User: The target is a carbohydrate binding protein from Coprobacter, with this sequence: MKKMLFCLLSLCFGLTAFAQENLLENGGFEDGIPAVVTGQKNTQGKWLAYYQAQRGGIETSECEGFKGKGLKVTVNKCEKPVWDNYIYQNLSLEPGQYEITFYAKASKNAAERTSLRVMIKPSTAPYLGDFKSPWSPKKKVTTEWQQFTQKFTITDDQEGVDNARFLITLEEPDIDFFIDEVTLTKIK

The starting design is a 65-residue minibinder: MKRLSKRERKRRLKLRLYALIERVAKPYNLDIAFYIGSIAGMDDIKDLKEFERDLIEFIEREERR

Predicted structure:
């Protein structure tokens, strides 16, 4: 089943067949915030917040976002190595080119560019895919709302991923991150 | 002294990280498949070096305990 919204009458000439529909559900967090779990679940189309019990620790709450409601993630614990705290949503993806956009700020200037990362990965064995991601942001999260944009490609030899996991990792302790308007769109 | 290409530097760095993860994943309760897959998908040497730094720091901390 195609995921594209057909926008024939959108007044946008030239790119009408490929509506820029957000592939993530609830990217603006208007329909609730992620529940916190300590065991990963592969349910599609729902935000969850994960931490690994020995090395991580996060809480989620609603906040005033960049637009409307947003997500506040309090990072209580983040020991090395990283990738033990993240918010995520599973979804099916096809080969293609993709763009990720979101807004973020923090309760203090983040210590590193990598205090917040974006990753997309297969969530099922045995695939250990090369999605030409994950990438560190090119700038640090600060106390002011900023837009972050990253692109990635899923190659044809992967034949689409039935349950990919889109993650935003939170890799600094004793900080609040504020996240809003998370979008994932297929460009080509 | 030969200059290494960017691709060769990346390859050597990934191989070093794989070896380290394989040695430490079980003793320190790391999901080996998750970390190996994540390293394999990294395309930026800067990201790989930052992860190496974090992993070494973790190992040194655990060895001091």
């Amino acid at each position: 089943m195609k995921k594209m919204l057909f926008c024939l009458l959108s007044l946008c000439f030239g790119l009408t067949a490929f509506a820029q529909e957000n592939l993530l559900e609830n990217g603006g967090f208007e329909d609730g915030i992620p529940a916190v779990v300590t065991g990963q679940k592969n349910t599609q189309g729902k935000w969850l917040a994960y931490y690994q019990a020995q090395r991580g620790g996060i809480e989620t709450s609603e906040c005033e976002g960049f637009k409307g409601k947003g997500l506040k993630v309090t990072v209580n614990k983040c020991e090395k190595p990283v990738w033990d705290n993240y918010i995520y949503q599973n979804l099916s993806l096809e080969p293609g080119q993709y763009e990720i956009t979101f807004y973020a700020k923090a309760s203090k200037n983040a210590a590193e560019r990598t205090s917040l990362r974006v990753m997309i990965k297969p969530s099922t064995a045995p695939y250990l895919g090369d999605f030409k991601s994950p990438w560190s942001p090119k700038k640090k999260v600060t106390t002011e709302w900023q837009q972050f944009t990253q692109k990635f490609t899923i190659t044809d030899d992967q034949e689409g991923v039935d349950n990919a996991r889109f993650l935003i990792t939170l890799e600094e302790p004793d900080i609040d991150f504020f996240i809003d308007e998370v979008t994932l769109t297929k460009i080509k | 002294m030969k200059r290494l290409s960017k691709r060769e530097r990346k390859r050597r760095l990934k191989l070093r990280l794989y070896a380290l993860i394989e040695r430490v994943a079980k003793p320190y309760n790391l999901d080996i498949a998750f970390y190996i897959g994540s390293i394999a998908g990294m395309d930026d040497i800067k990201d790989l070096k930052e992860f190496e730094r974090d992993l070494i720091e973790f190992i040194e901390r655990e060895e001091r305990r």

What is the site like?

Reply: It consists mostly of loops. The target's Pro81, Trp83, Met119, Tyr127 and Pro134 offer nonpolar surface, among the positively charged Arg55, Lys80, Arg113 and Lys121. The binder meets the site with helices 2 and 3 and nearby loops. All structures and outcomes here are computed predictions, untested by experiment. Each variant is compared with the template, meaning the best design so far.

User: What happens with Tyr28Phe, Leu30Arg and Glu50Arg together?

Reply: The modelled interface deteriorates. In the template, loop residues Tyr28 and Leu30 make a backbone hydrogen bond to target Arg55 and rest against target Pro81, respectively. Glu50, in helix 3, forms a salt bridge with target Arg113. The variant cannot be placed reliably, so its contacts are unknown. Extra arginines may suit this positive site poorly, but no substitution is tested separately.

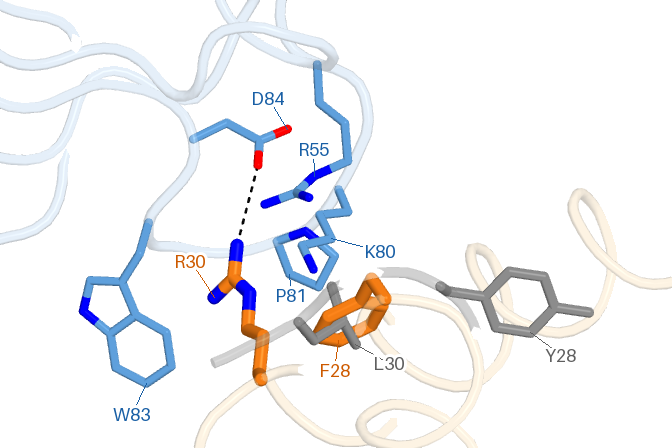
Leu30Arg and Tyr28Phe near target Arg55 and Pro81, with old side chains gray, new ones orange and target residues blue. Here and below, any dashes link polar atoms that lie close in one sampled model; the text goes by what most predictions agree on, which may be fewer bonds.

User: What about Phe58Gln?

Reply: The modelled interface deteriorates sharply. Phe58, in helix 3, lies against the target's Arg55, Lys80 and Pro81. No dependable pose emerges with glutamine, whose polar amide probably covers the proline and those long side chains less well.

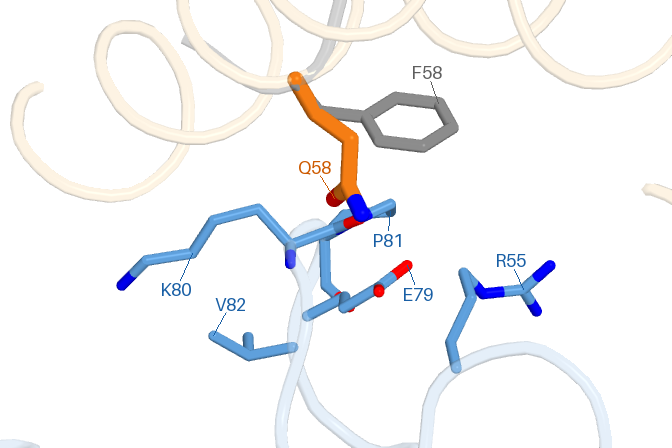
Phe58Gln laid onto the template's pose, beside target Arg55, Lys80 and Pro81.

User: And Glu50Asn?

Reply: It makes the modelled interface deteriorate. The shorter, neutral asparagine cannot reproduce Glu50's salt bridge with target Arg113. That is a plausible cause, though the variant's placement is uncertain.

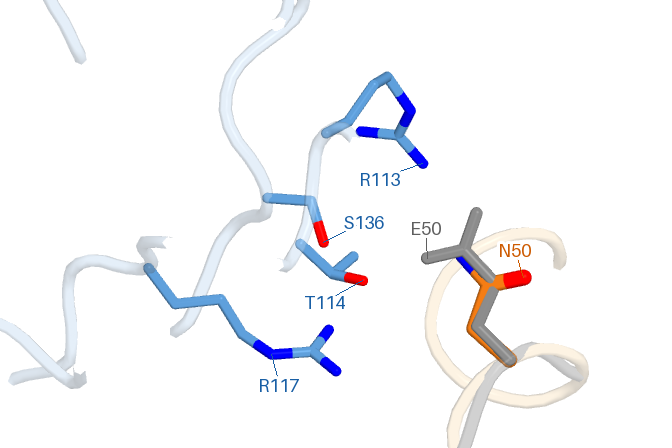
Glu50Asn superimposed on the template's pose, near target Arg113 and Thr114.

User: How do Leu30Ile, Phe51Met and Phe58Tyr fare?

Reply: With these, the modelled interface deteriorates. All three original residues touch target Pro81, and Phe51, in helix 3, also meets target Trp83. Shifting a branch, removing a ring and adding a hydroxyl could each disturb that fit, but the new arrangement is unresolved and the effects cannot be separated.

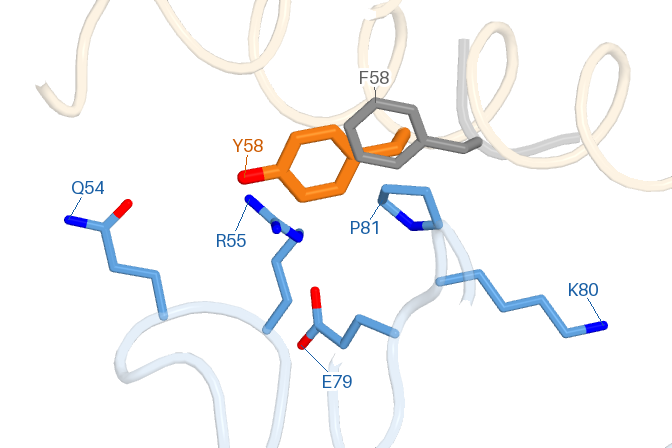
Phe58Tyr with target Arg55, Lys80 and Pro81.

User: What comes of Phe34Gln, Asp47Glu and Leu55Arg?

Reply: A large deterioration of the modelled interface follows. Phe34, in helix 2, contacts target Trp83 and Lys121. In helix 3, Asp47 pairs with target Arg113 and hydrogen-bonds to target Ser136, while Leu55 touches target Pro81. The variant has no trustworthy pose. Making two hydrophobic positions polar may be costly, and the longer acid may also contribute.

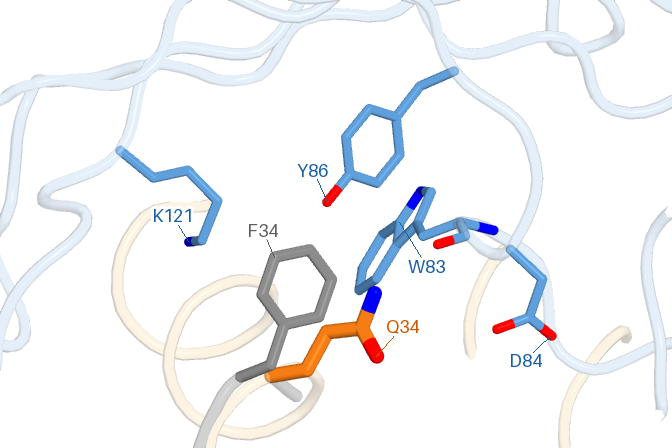
Phe34Gln overlaid on the template's pose, near target Trp83, Tyr86 and Lys121.

User: What does Gly37Glu do?

Reply: The modelled interface deteriorates. Gly37, in helix 2, only grazes the target's Lys121, Leu128 and Gly129. Glutamate could in principle pair with the lysine, but may be too long for the space. The prediction is too uncertain to show this.

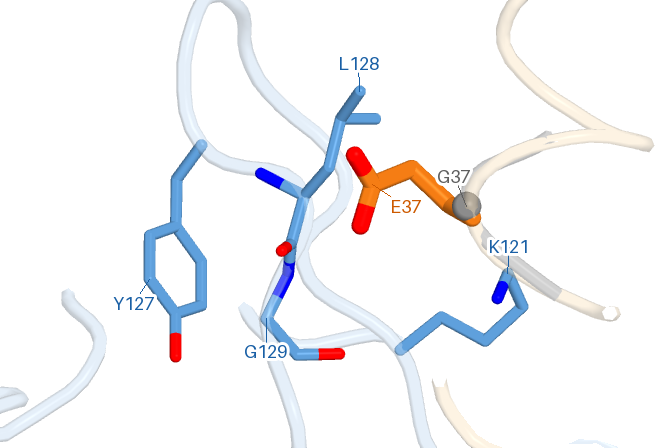
Gly37Glu placed on the template's pose, beside target Lys121, Leu128 and Gly129.

User: And Lys46Ala, Asp54Asn and Arg61Tyr?

Reply: Here the modelled interface deteriorates greatly. All three lie in helix 3. Lys46 touches target Arg113 despite their like charges, Asp54 forms a salt bridge with target Lys80, and Arg61 scarcely reaches target Glu79 and Lys80. Losing the salt bridge is a reasonable suspect, but that substitution is not isolated and the variant has no settled position.

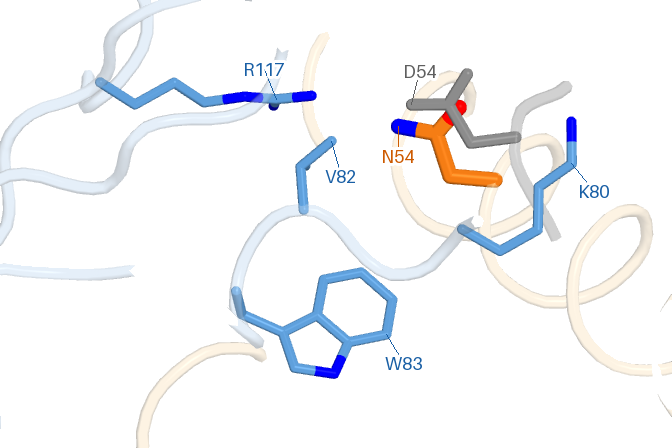
Asp54Asn with target Lys80, Val82, Trp83 and Arg117.

User: How about Tyr28Gln, Tyr35Phe and Arg61Leu?

Reply: The modelled interface deteriorates with this set. Tyr35, in helix 2, sits against target Pro81 and Trp83 and hydrogen-bonds to the backbone of target Val82. Phenylalanine lacks the hydroxyl for that bond. Tyr28 interacts through a backbone bond and Arg61 is peripheral, but neither substitution can be excluded, and the new contacts are unclear.

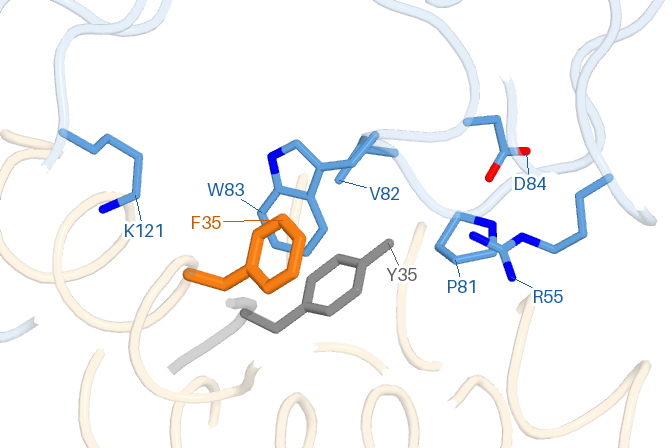
Tyr35Phe beside target Pro81, Val82 and Trp83.

User: What is the result of Glu57Tyr?

Reply: The result is a deterioration of the modelled interface. Glu57, in helix 3, only brushes target Lys80, and the variant cannot be positioned with confidence. The contacts do not explain this outcome.

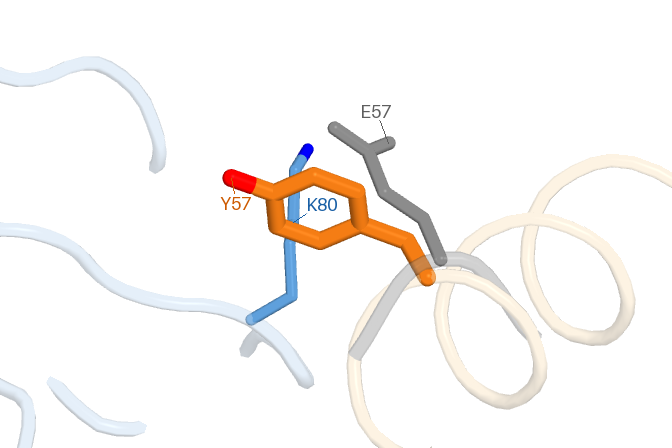
Glu57Tyr laid over the template's pose, near target Lys80.

User: What about Ser38Asn?

Reply: The modelled interface improves. Ser38, in helix 2, touches target Trp83 and hydrogen-bonds to target Lys121. Asparagine keeps both interactions and also reaches target Met119, so its extra length probably fills space while preserving a partner for the lysine. Elsewhere, binder Phe34 loses contact with Trp83, and binder Glu62 is no longer close to the like-charged target Glu79. This variant becomes the template.

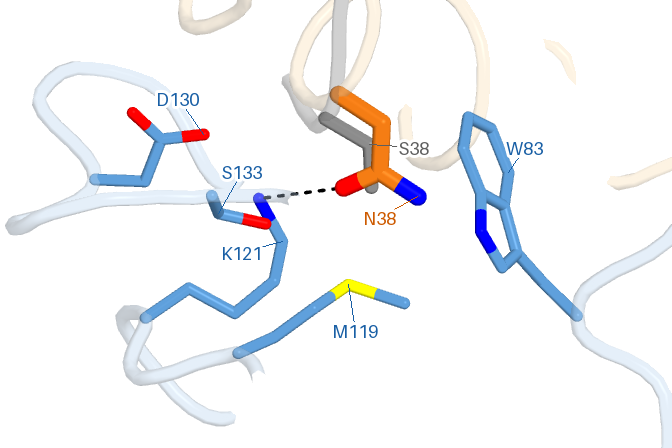
Ser38Asn among target Trp83, Met119 and Lys121.

User: And Gly37Ser?

Reply: This improves the modelled interface greatly. Where glycine hardly meets the target, serine hydrogen-bonds to its Lys121. Binder Asp31 also gains a hydrogen bond and packing with target Tyr127, and binder Ala33 meets target Pro126, although binder Asp43 loses a salt bridge with target Lys132. Given the glutamate result on the earlier template, a small polar side chain seems to suit this spot. Ser37 is carried forward.

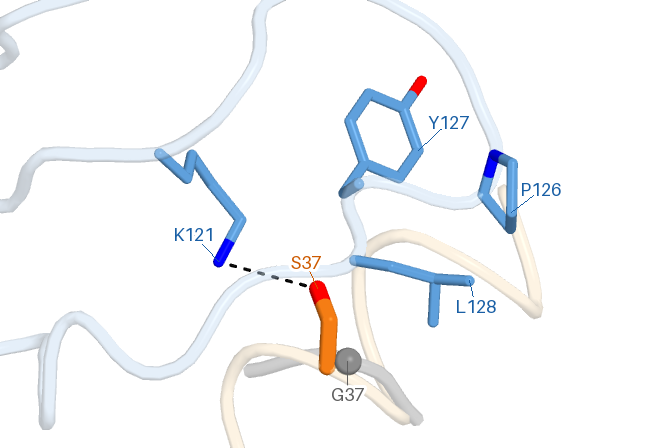
Gly37Ser with target Lys121, Pro126 and Tyr127.

User: How do Tyr28Phe, Phe34Trp and Phe58Met fare?

Reply: Together they improve the modelled interface, and all three enter the template. Phe34 touches the target's Met119, Lys121 and Tyr127. Tryptophan keeps those, adds target Trp83, Tyr86 and Leu167, and hydrogen-bonds to the Trp83 backbone, as its larger ring system and NH group allow. Phe28 retains the backbone bond to target Arg55. Met58 gives up Arg55 but still covers target Lys80 and Pro81, suggesting that a nonpolar chain can serve there without a ring. Binder Asp31 and Glu50 lose packing against target Tyr127 and Thr114, respectively. Trp34 has the most visible gains, but the credit belongs to the group.

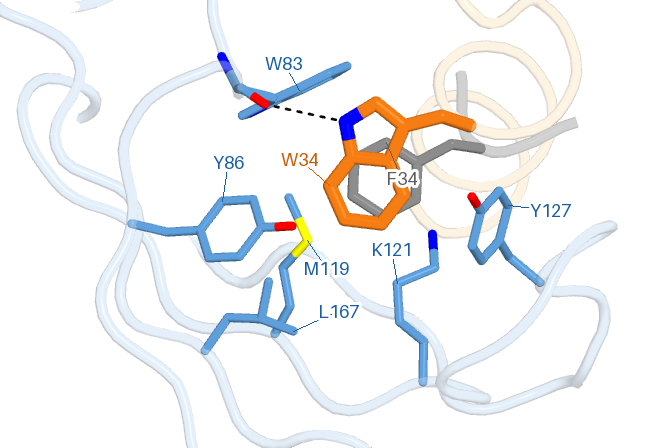
Phe34Trp among target Trp83, Tyr86, Met119, Lys121, Tyr127 and Leu167.

User: What does Leu55Ala do?

Reply: The modelled interface deteriorates, so Leu55 stays. Leucine reaches target Pro81, whereas alanine makes no lasting contact and is presumably too short. New contacts from binder Ile39 to target Trp83 and from binder Glu50 to target Thr114 apparently do not compensate.

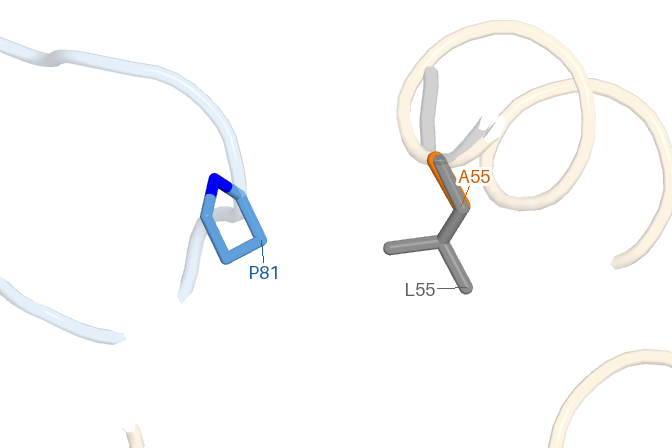
Leu55Ala beside target Pro81.

User: What about Leu30Phe?

Reply: The modelled interface deteriorates markedly, and the template keeps leucine. Both side chains touch target Arg55 and Pro81, so the local contacts do not explain it. However, binder Trp34 loses its packing against target Trp83, as does binder Asp47 against target Thr114. The bulkier ring may shift how the binder sits.

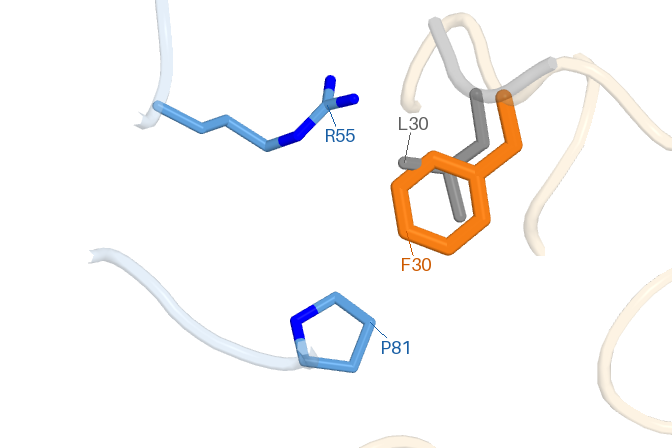
Leu30Phe with target Arg55 and Pro81.

User: And Phe51Tyr?

Reply: With tyrosine, the modelled interface deteriorates severely, so Phe51 remains. Either ring contacts target Pro81 and Trp83. Binder Ile39 gains contact with Trp83 and binder Glu57 forms a salt bridge with target Lys80, but binder Trp34 no longer lies against Trp83. The added hydroxyl may be hard to accommodate in this nonpolar cluster.

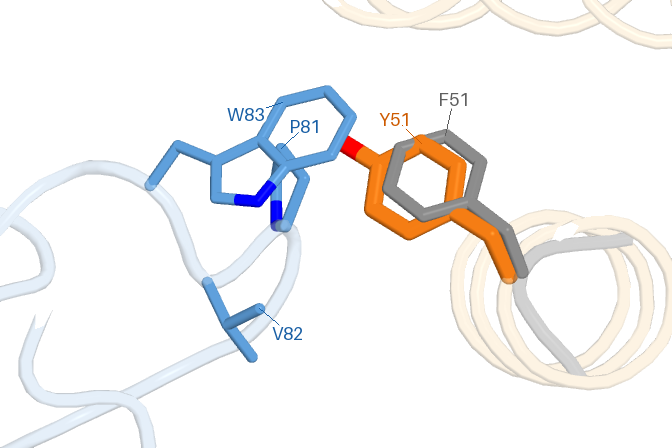
Phe51Tyr near target Pro81, Val82 and Trp83.

User: Which design is best overall?

Reply: It is the template carrying Tyr28Phe, Phe34Trp, Gly37Ser, Ser38Asn and Phe58Met. Its modelled interface is greatly improved over the start and is predicted with confidence. Its sequence is: MKRLSKRERKRRLKLRLYALIERVAKPFNLDIAWYISNIAGMDDIKDLKEFERDLIEMIEREERR

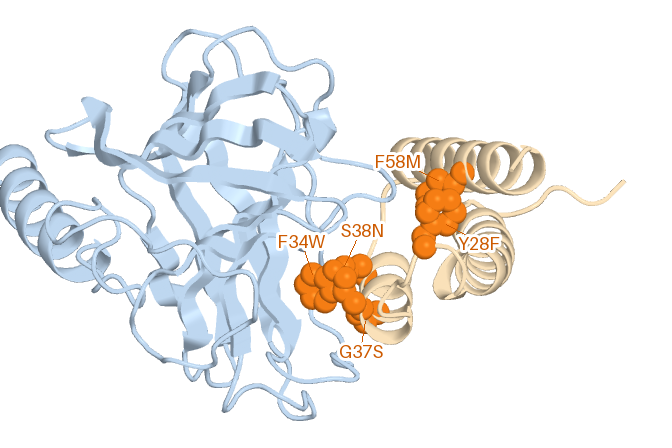
The whole final complex, with the target pale blue, the binder pale orange and side chains that differ from the start as orange spheres.

User: What does this target want from a binder?

Reply: The predictions favor closely fitted hydrophobic cover for the target's Pro81 and Trp83, supplied by binder Leu30, Tyr35, Phe51, Leu55 and a nonpolar residue at 58. On helix 2, they favor compact polar partners for target Lys121, namely Ser37 and Asn38. The best design also has tryptophan at 34, which, like Tyr35, combines aromatic packing with a hydrogen bond to the target's backbone. On helix 3, Asp47 and Asp54 complement target Arg113 and Lys80, and Glu50 is retained, though it ends up hydrogen-bonded to target Thr114.

The predictions argue against glutamine at 58, alanine at 55, glutamate at 37, and replacing the acids at 50 and 57. They also discourage phenylalanine at 30 and tyrosine at 51, where seemingly conservative substitutions keep their own contacts yet appear to disturb the fit around target Trp83.